User: The target is a DUF3703 domain-containing protein from Rhodoferax sp.

Target sequence: MTDADRRHIVAWLLKRIDATDGAPQTRWRHLQAAHIAGQPLLAVHATVHLHMLRQAWRDRDPREVAGQLLRLALVPLGHATGRLPIGNSGRSDVSAFSAMAVRPDLAMLLSQAARQAAWPATRQQRGP

Starting binder sequence: QISNAEFKRRLREAFKAAGGEMSDEDIDEAVDLIDDDELEEAIQYYKLGQEALEQASPEEREEMERGAFFLLFFFLFLN

In silico complex, binder last:
Amino acid sequence: MTDADRRHIVAWLLKRIDATDGAPQTRWRHLQAAHIAGQPLLAVHATVHLHMLRQAWRDRDPREVAGQLLRLALVPLGHATGRLPIGNSGRSDVSAFSAMAVRPDLAMLLSQAARQAAWPATRQQRGP
Amino acid sequence: QISNAEFKRRLREAFKAAGGEMSDEDIDEAVDLIDDDELEEAIQYYKLGQEALEQASPEEREEMERGAFFLLFFFLFLN
């Protein structure tokens, strides 16, 4: 997976959150998938955590807000030290330091995002 | 080297300086809720980062400092 692929996947996932005014569970699934795909890219990784912080604030979840603030501070530390736990979902309900198997629902969403990011013409056919 | 209290102090300062929608009080409350075990592990990452900066060339140091969260990096490493 190239860096350009990762940027396109994350952009697609984050755009769907804006379009999905729905359940917090769906928004968090998209954010977690975006974290997995974007983690190797410093700027993208940080951007995903900013979106997670915003979502935690909207959810009125102070423990998640606290977790996301710490994780934002960890982004530069992880990239400077090369310690980026592969497959980590980025949410505060898992350790920030644990590599993880990707959950099947997140893997399916990542596969969908990869297909849609490679074929943006389908998006244009639907219009605004 | 850096205590839990000092690390939290630097986090509060960085997030308050960055601005945004959280009040100073909300930032203080959120930082106080950070799990102590995660904080201690983050401090170990901070020590590794300091060692990396001490061994880095001026060019490498500049690249490390240009991260997406330059202000936050600055407060944690160079403050």
């Amino acid at each position: 997976m190239t860096d350009a692929d990762r940027r396109h996947i994350v952009a697609w996932l984050l755009k769907r959150i804006d379009a999905t005014d729905g359940a917090p569970q769906t928004r968090w699934r998209h954010l977690q998938a975006a974290h997995i795909a974007g983690q190797p890219l410093l700027a993208v990784h940080a951007t995903v955590h900013l979106h997670m912080l915003r979502q935690a604030w909207r959810d009125r979840d102070p423990r998640e807000v606290a977790g996301q603030l710490l994780r934002l501070a960890l982004v530069p530390l992880g990239h400077a030290t090369g310690r980026l736990p592969i497959g980590n979902s980025g949410r505060s309900d898992v350790s920030a330091f644990s590599a993880m198997a990707v959950r099947p629902d997140l893997a399916m969403l990542l596969s969908q995002a990869a297909r849609q990011a490679a074929w943006p013409a389908t998006r244009q056919q639907r219009g605004p | 080297q850096i205590s839990n209290a000092e690390f939290k102090r630097r986090l509060r300062e960085a997030f308050k300086a960055a601005g945004g929608e959280m009040s100073d009080e909300d930032i203080d409350e959120a930082v106080d809720l950070i799990d102590d075990d995660e904080l201690e592990e983050a401090i170990q990452y901070y020590k590794l980062g300091q060692e990396a900066l001490e061994q880095a060339s001026p060019e490498e140091r500049e690249e490390m400092e240009r991260g997406a969260f330059f202000l936050l990096f600055f407060f944690l490493f160079l403050n």

Reply: All structures and binding effects discussed here are computed, not measured.

User: The binder's E41, in helix 3, rests against target F97. What does E41G do?

Reply: It is predicted to bind better and becomes the parent. G41 only grazes F97, while binder A42 gains contact with target L74, and binder Y45 with target G78. Removing a charged side chain may let the helix settle closer.

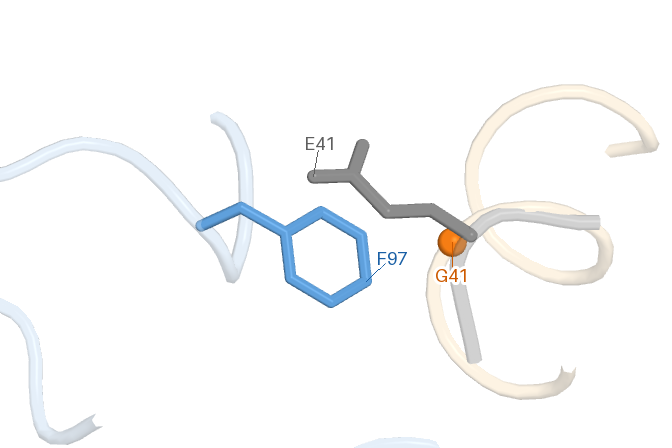
E41G beside target F97, with the old side chain gray, the new one orange and target residues blue. The close-ups each come from a single predicted structure, whose polar contacts are dashed; the text counts only contacts that most of the models share.

User: Next come E21R, L33Y and Y46H. Loop residue E21 has no steady contact, L33 in helix 2 meets target P62, and Y46 in helix 3 brushes target L77.

Reply: Predicted affinity decreases sharply. No reliable pose emerges, so the loss cannot be traced to any one edit.

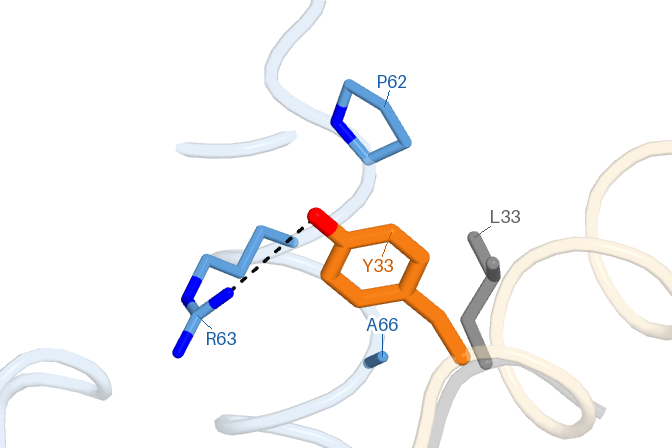
L33Y with target P62, R63 and A66.

User: What about G49V in helix 3, where glycine just reaches target T81?

Reply: The calculation favors it, making this the new parent. V49 lightly touches target L77, A80 and T81. Binder F73 gains target P76, though binder A30 eases away from target A66. Valine probably fills a small, largely nonpolar gap.

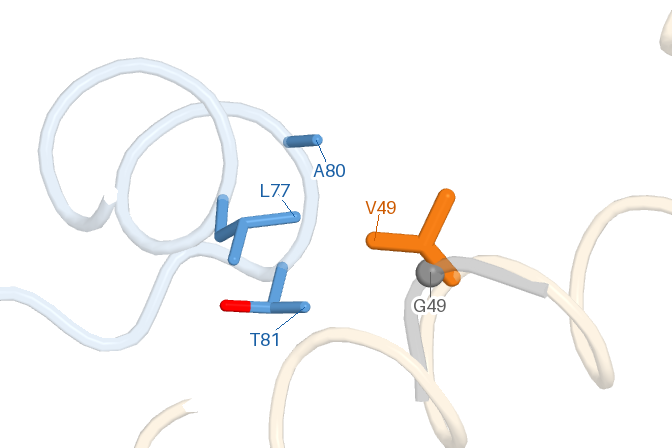
G49V with target L77, A80 and T81.

User: How do F15M, L48V and F69L fare together? F15 in helix 1 contacts target L69 and L72, L48 in helix 3 contacts target T81 and R83, and F69 in helix 5 contacts target P76 and L77.

Reply: The design is inferior by the score. M15 keeps only L69, V48 keeps only T81, and the leucine at binder position 69 shifts to target A46. Binder F7 picks up target L77. Reduced packing may explain the loss, but no edit is isolated.

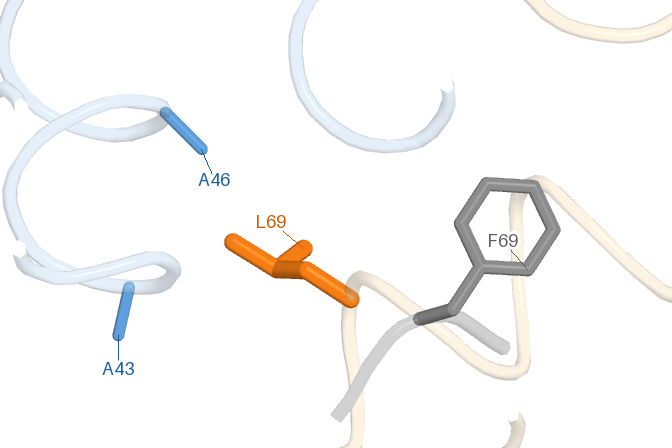
F69L with target A43 and A46, the old binder overlaid on the new pose.

User: The binder's loop residue M22 lies against target L53, W57, V65 and L69. What happens with M22V?

Reply: It is predicted to bind far worse, and the pose becomes uncertain. Short, branched valine probably cannot span this hydrophobic patch as flexible methionine does.

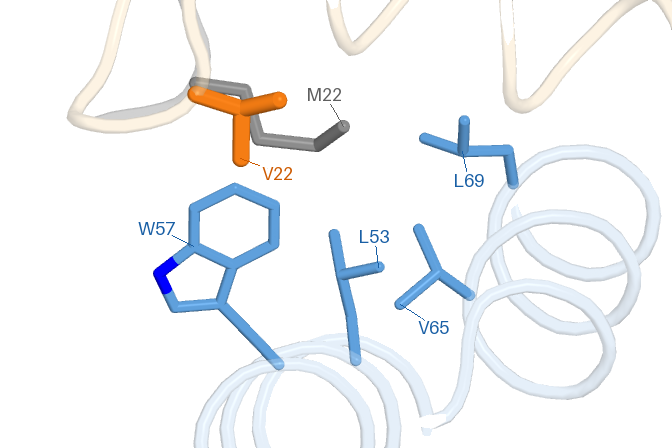
M22V with target L53, W57, V65 and L69.

User: And F15L alone, replacing the ring that meets target L69 and L72?

Reply: This is expected to reduce affinity greatly. There is no dependable pose to inspect, but the two target leucines seem to need the ring's broad surface, beyond hydrophobicity alone.

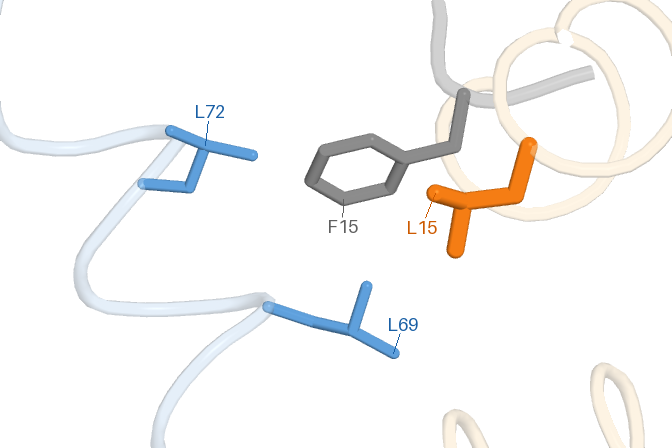
F15L with target L69 and L72.

User: A30 in helix 2 skims target V65, A66 and L69. How does A30V do?

Reply: The calculation strongly disfavors it. V30 packs against all three, so the contacts do not explain the loss. The space may be too tight for anything larger than alanine.

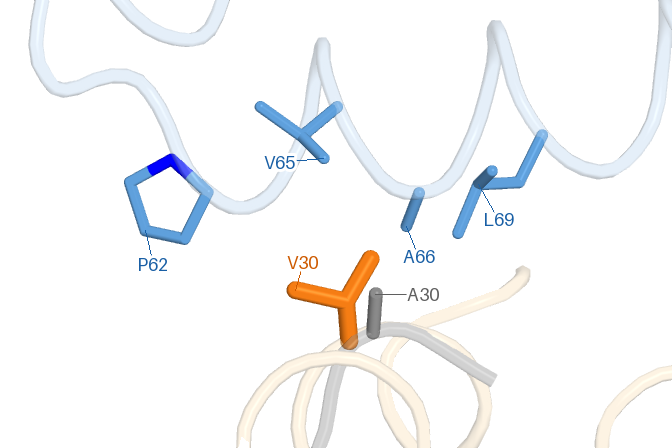
A30V with target P62, V65, A66 and L69.

User: Now M22R, A42F and F73I. M22 covers the patch around target W57, A42 in helix 3 meets target L74, and F73 in helix 5 meets target P76.

Reply: Predicted affinity falls steeply, with no trustworthy pose. Arginine brings charge to a hydrophobic patch, but either of the other edits could also be responsible.

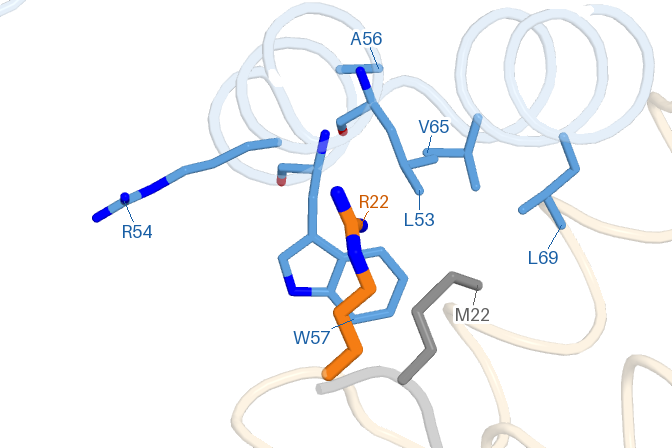
M22R with target L53, R54, A56, W57, V65 and L69, the variant overlaid on the earlier design's pose.

User: Binder L76 in helix 5 touches target A46 and P76. What does L76F change?

Reply: The design is predicted to bind about as well as the parent, which stays. F76 holds no steady contact, suggesting that the leucine's contacts contribute little.

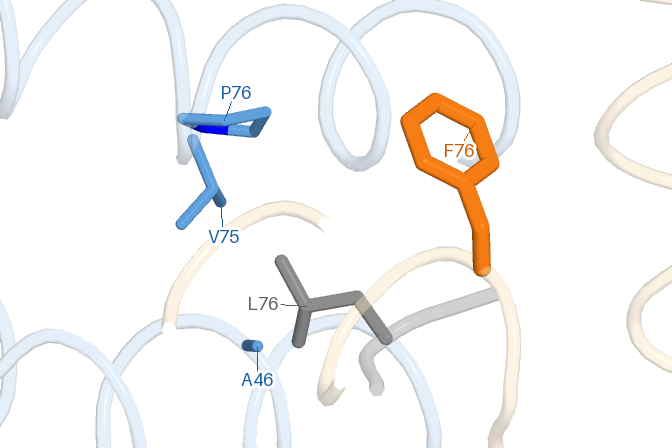
L76F with target A46, V75 and P76.

User: What about L48W, where leucine lies against target T81 and R83?

Reply: It is predicted to bind worse. W48 keeps R83 but loses T81. Binder Y45 adds a hydrogen bond to the target's R83 backbone, and binder F69 reaches target L42, yet these do not compensate. The bulky ring may fit poorly beside T81.

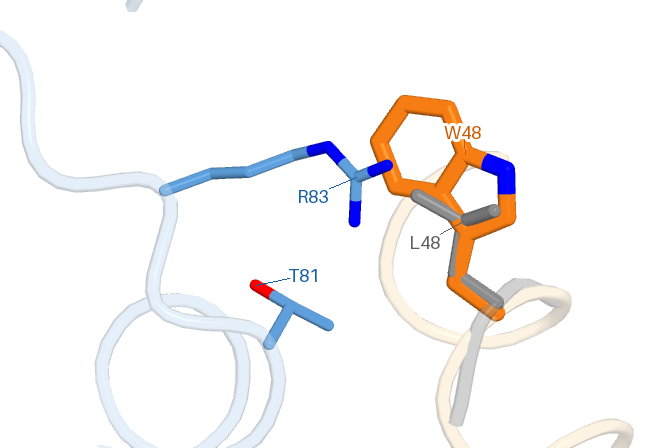
L48W with target T81 and R83.

User: Next are G41E, Y45W and F69W. G41 grazes target F97, Y45 in helix 3 contacts target L77, G78, R83 and F97, and F69 contacts target P76 and L77.

Reply: The combination is expected to reduce affinity. E41 rests on F97 again, and W45 adds target L74 to tyrosine's partners. However, W69 has no steady contact, and binder F73 loses P76. Helix 5 may be loosening, though the design also reverses the favored E41G edit.

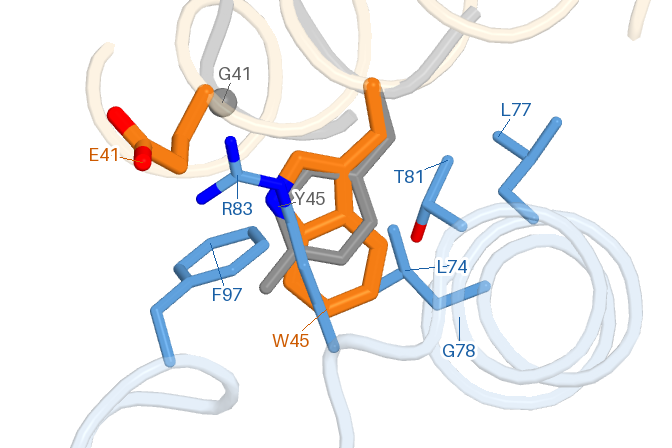
Y45W and G41E with target L74, L77, G78, T81, R83 and F97.

User: How does L48V do alone, replacing the leucine on target T81 and R83?

Reply: Predicted affinity is essentially unchanged, and the parent stays. V48 keeps only T81, so this position's contact with R83 looks dispensable. That points to F15M, F69L or the combination as the cause of the earlier loss.

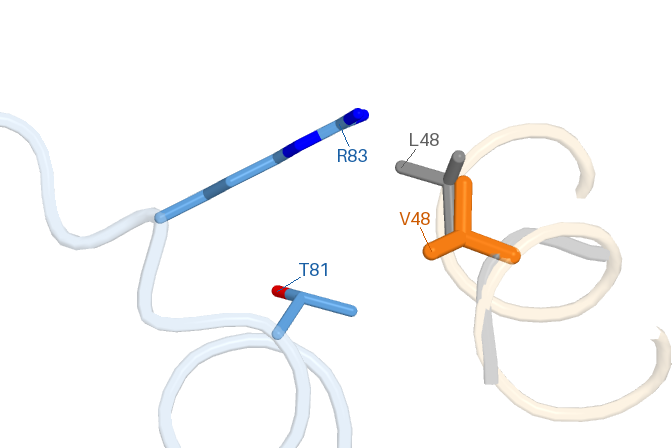
L48V with target T81 and R83.

User: I34, in the loop after helix 2, sits against target A66 and L70. What does I34T do?

Reply: The design is far inferior by the score, and its placement is uncertain. Threonine keeps the branching but is smaller and polar, which probably suits these nonpolar partners poorly.

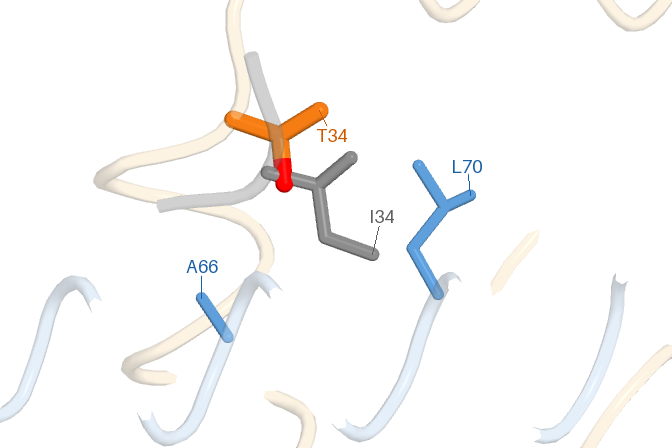
I34T with target A66 and L70, the variant overlaid on the earlier design's pose.

User: What about I34L, L72F and F73I? I34 meets target A66 and L70, binder L72 in helix 5 has no steady contact, and F73 meets target P76.

Reply: They are strongly disfavored by the calculation, and no reliable pose forms. Shape may matter at position 34, but F73I also appears in another heavily disfavored design, so the cause is unresolved.

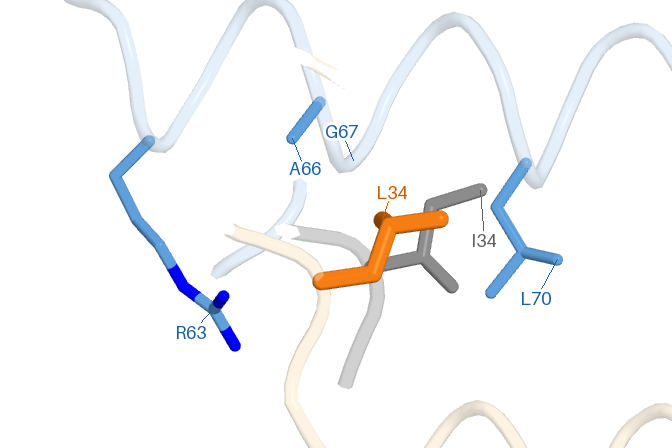
I34L with target R63, A66, G67 and L70.

User: Y45 spreads over target L77, G78, R83 and F97. What happens with Y45N?

Reply: Predicted affinity decreases. N45 keeps L77 and forms a hydrogen bond with target T81, but loses the other partners. This short side chain's new bond apparently cannot make up for them.

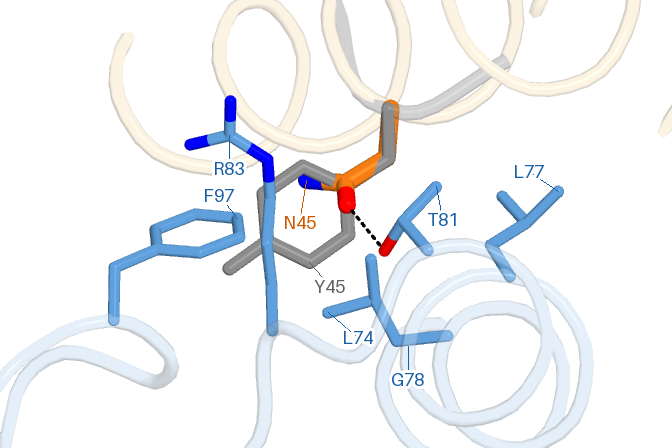
Y45N with target L74, L77, G78, T81, R83 and F97.

User: Now G20I, Y45Q and A52K. Neither G20 in a loop nor A52 in helix 3 has a steady contact, while Y45 covers target L77, G78, R83 and F97.

Reply: This set is expected to enhance affinity, and all three edits carry forward into the new parent. I20 brushes target L69. Q45 keeps L77 and forms a hydrogen bond with the target's G78 backbone, while K52 forms one with the target's A80 backbone. Glutamine's extra length may allow a bond that asparagine misses, but no single edit can take the credit.

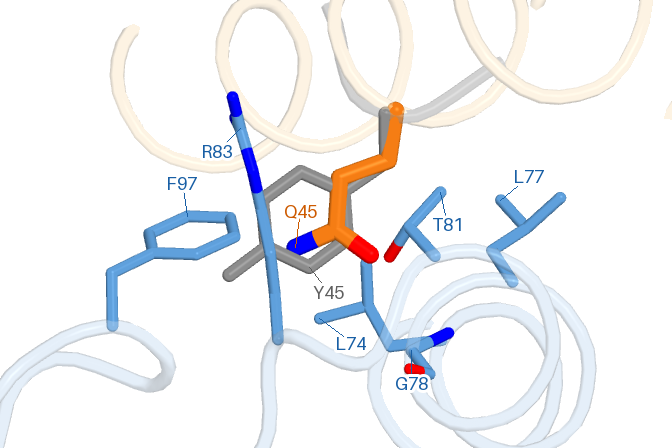
Y45Q with target L74, L77, G78, T81, R83 and F97.

User: The binder's loop residue G67 has no steady target contact. What does G67N do?

Reply: It is level with the parent by the score and is not kept. N67 grazes target L42, and binder F69 loses target L72. The position seems peripheral.

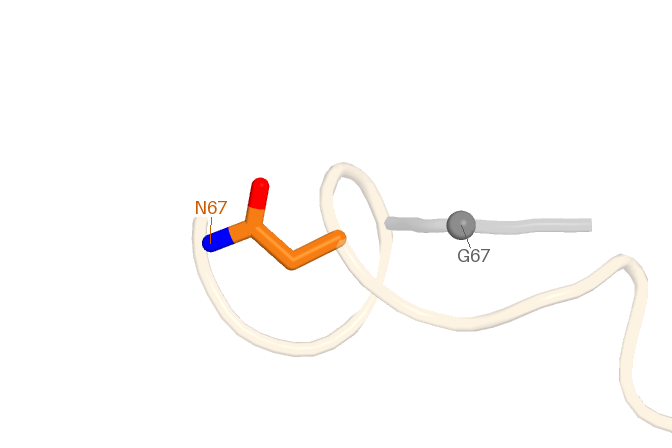
G67N, with the old binder overlaid on the new pose and no target residue close enough to draw.

User: And S3T, A14F and A30L? S3 in a loop and A14 in helix 1 lack steady contacts, while A30 skims target V65, A66 and L69.

Reply: The design is predicted to bind much worse. T3 stays off the target, F14 meets target A73, and L30 meets target P62, V65 and A66. Binder L33, Q45 and F73 gain target R63, T81 and L77, respectively. However, binder M22 loses target L53 and V65, and binder D26 loses target W57. Added bulk may pry this region away, consistent with A30V, though A14F could contribute.

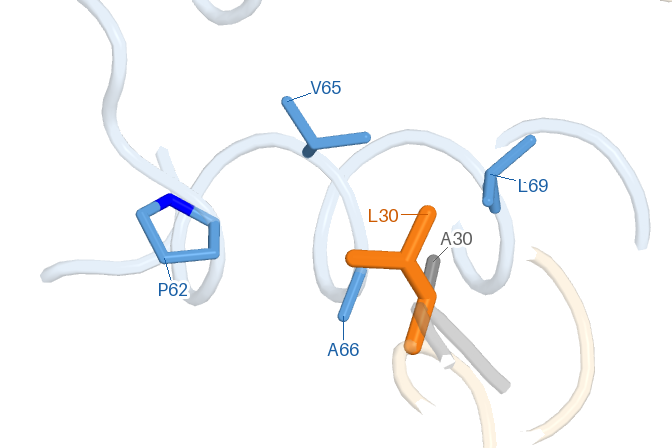
A30L with target P62, V65, A66 and L69.

User: Which design is best overall?

Reply: The one carrying G20I, E41G, Y45Q, G49V and A52K. It is predicted to bind far better than the start, with a confidently modelled interface.

Final binder sequence: QISNAEFKRRLREAFKAAGIEMSDEDIDEAVDLIDDDELEGAIQQYKLVQEKLEQASPEEREEMERGAFFLLFFFLFLN

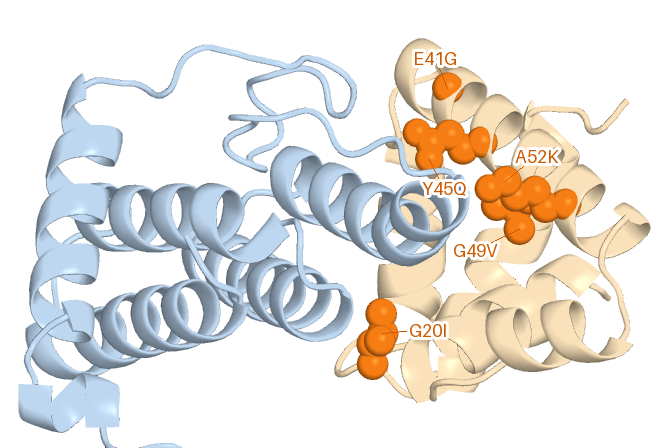
The final complex, with the target pale blue, the binder pale orange and side chains that differ from the start as orange spheres.

User: What does this target want from a binder?

Reply: The predictions favor closely fitted hydrophobic side chains on the target's helices. The clearest needs are an aromatic F15 on target L69 and L72, a long nonpolar M22 across target L53, W57, V65 and L69, and a nonpolar I34 on target A66 and L70. Binder F69, F70, F73 and F77 also cover the target around P76, though none is edited alone.

Along helix 3, they favor glycine at 41 and valine at 49. The backbone hydrogen bonds from binder Q45 and K52 are favored as a set with I20. Binder E38 also keeps its salt bridge with target R71, though its value is untested.

The predictions argue against shrinking binder positions 15 or 22, enlarging 30, or placing threonine at 34, asparagine at 45 or tryptophan at 48. Extra contacts alone do not ensure higher predicted affinity.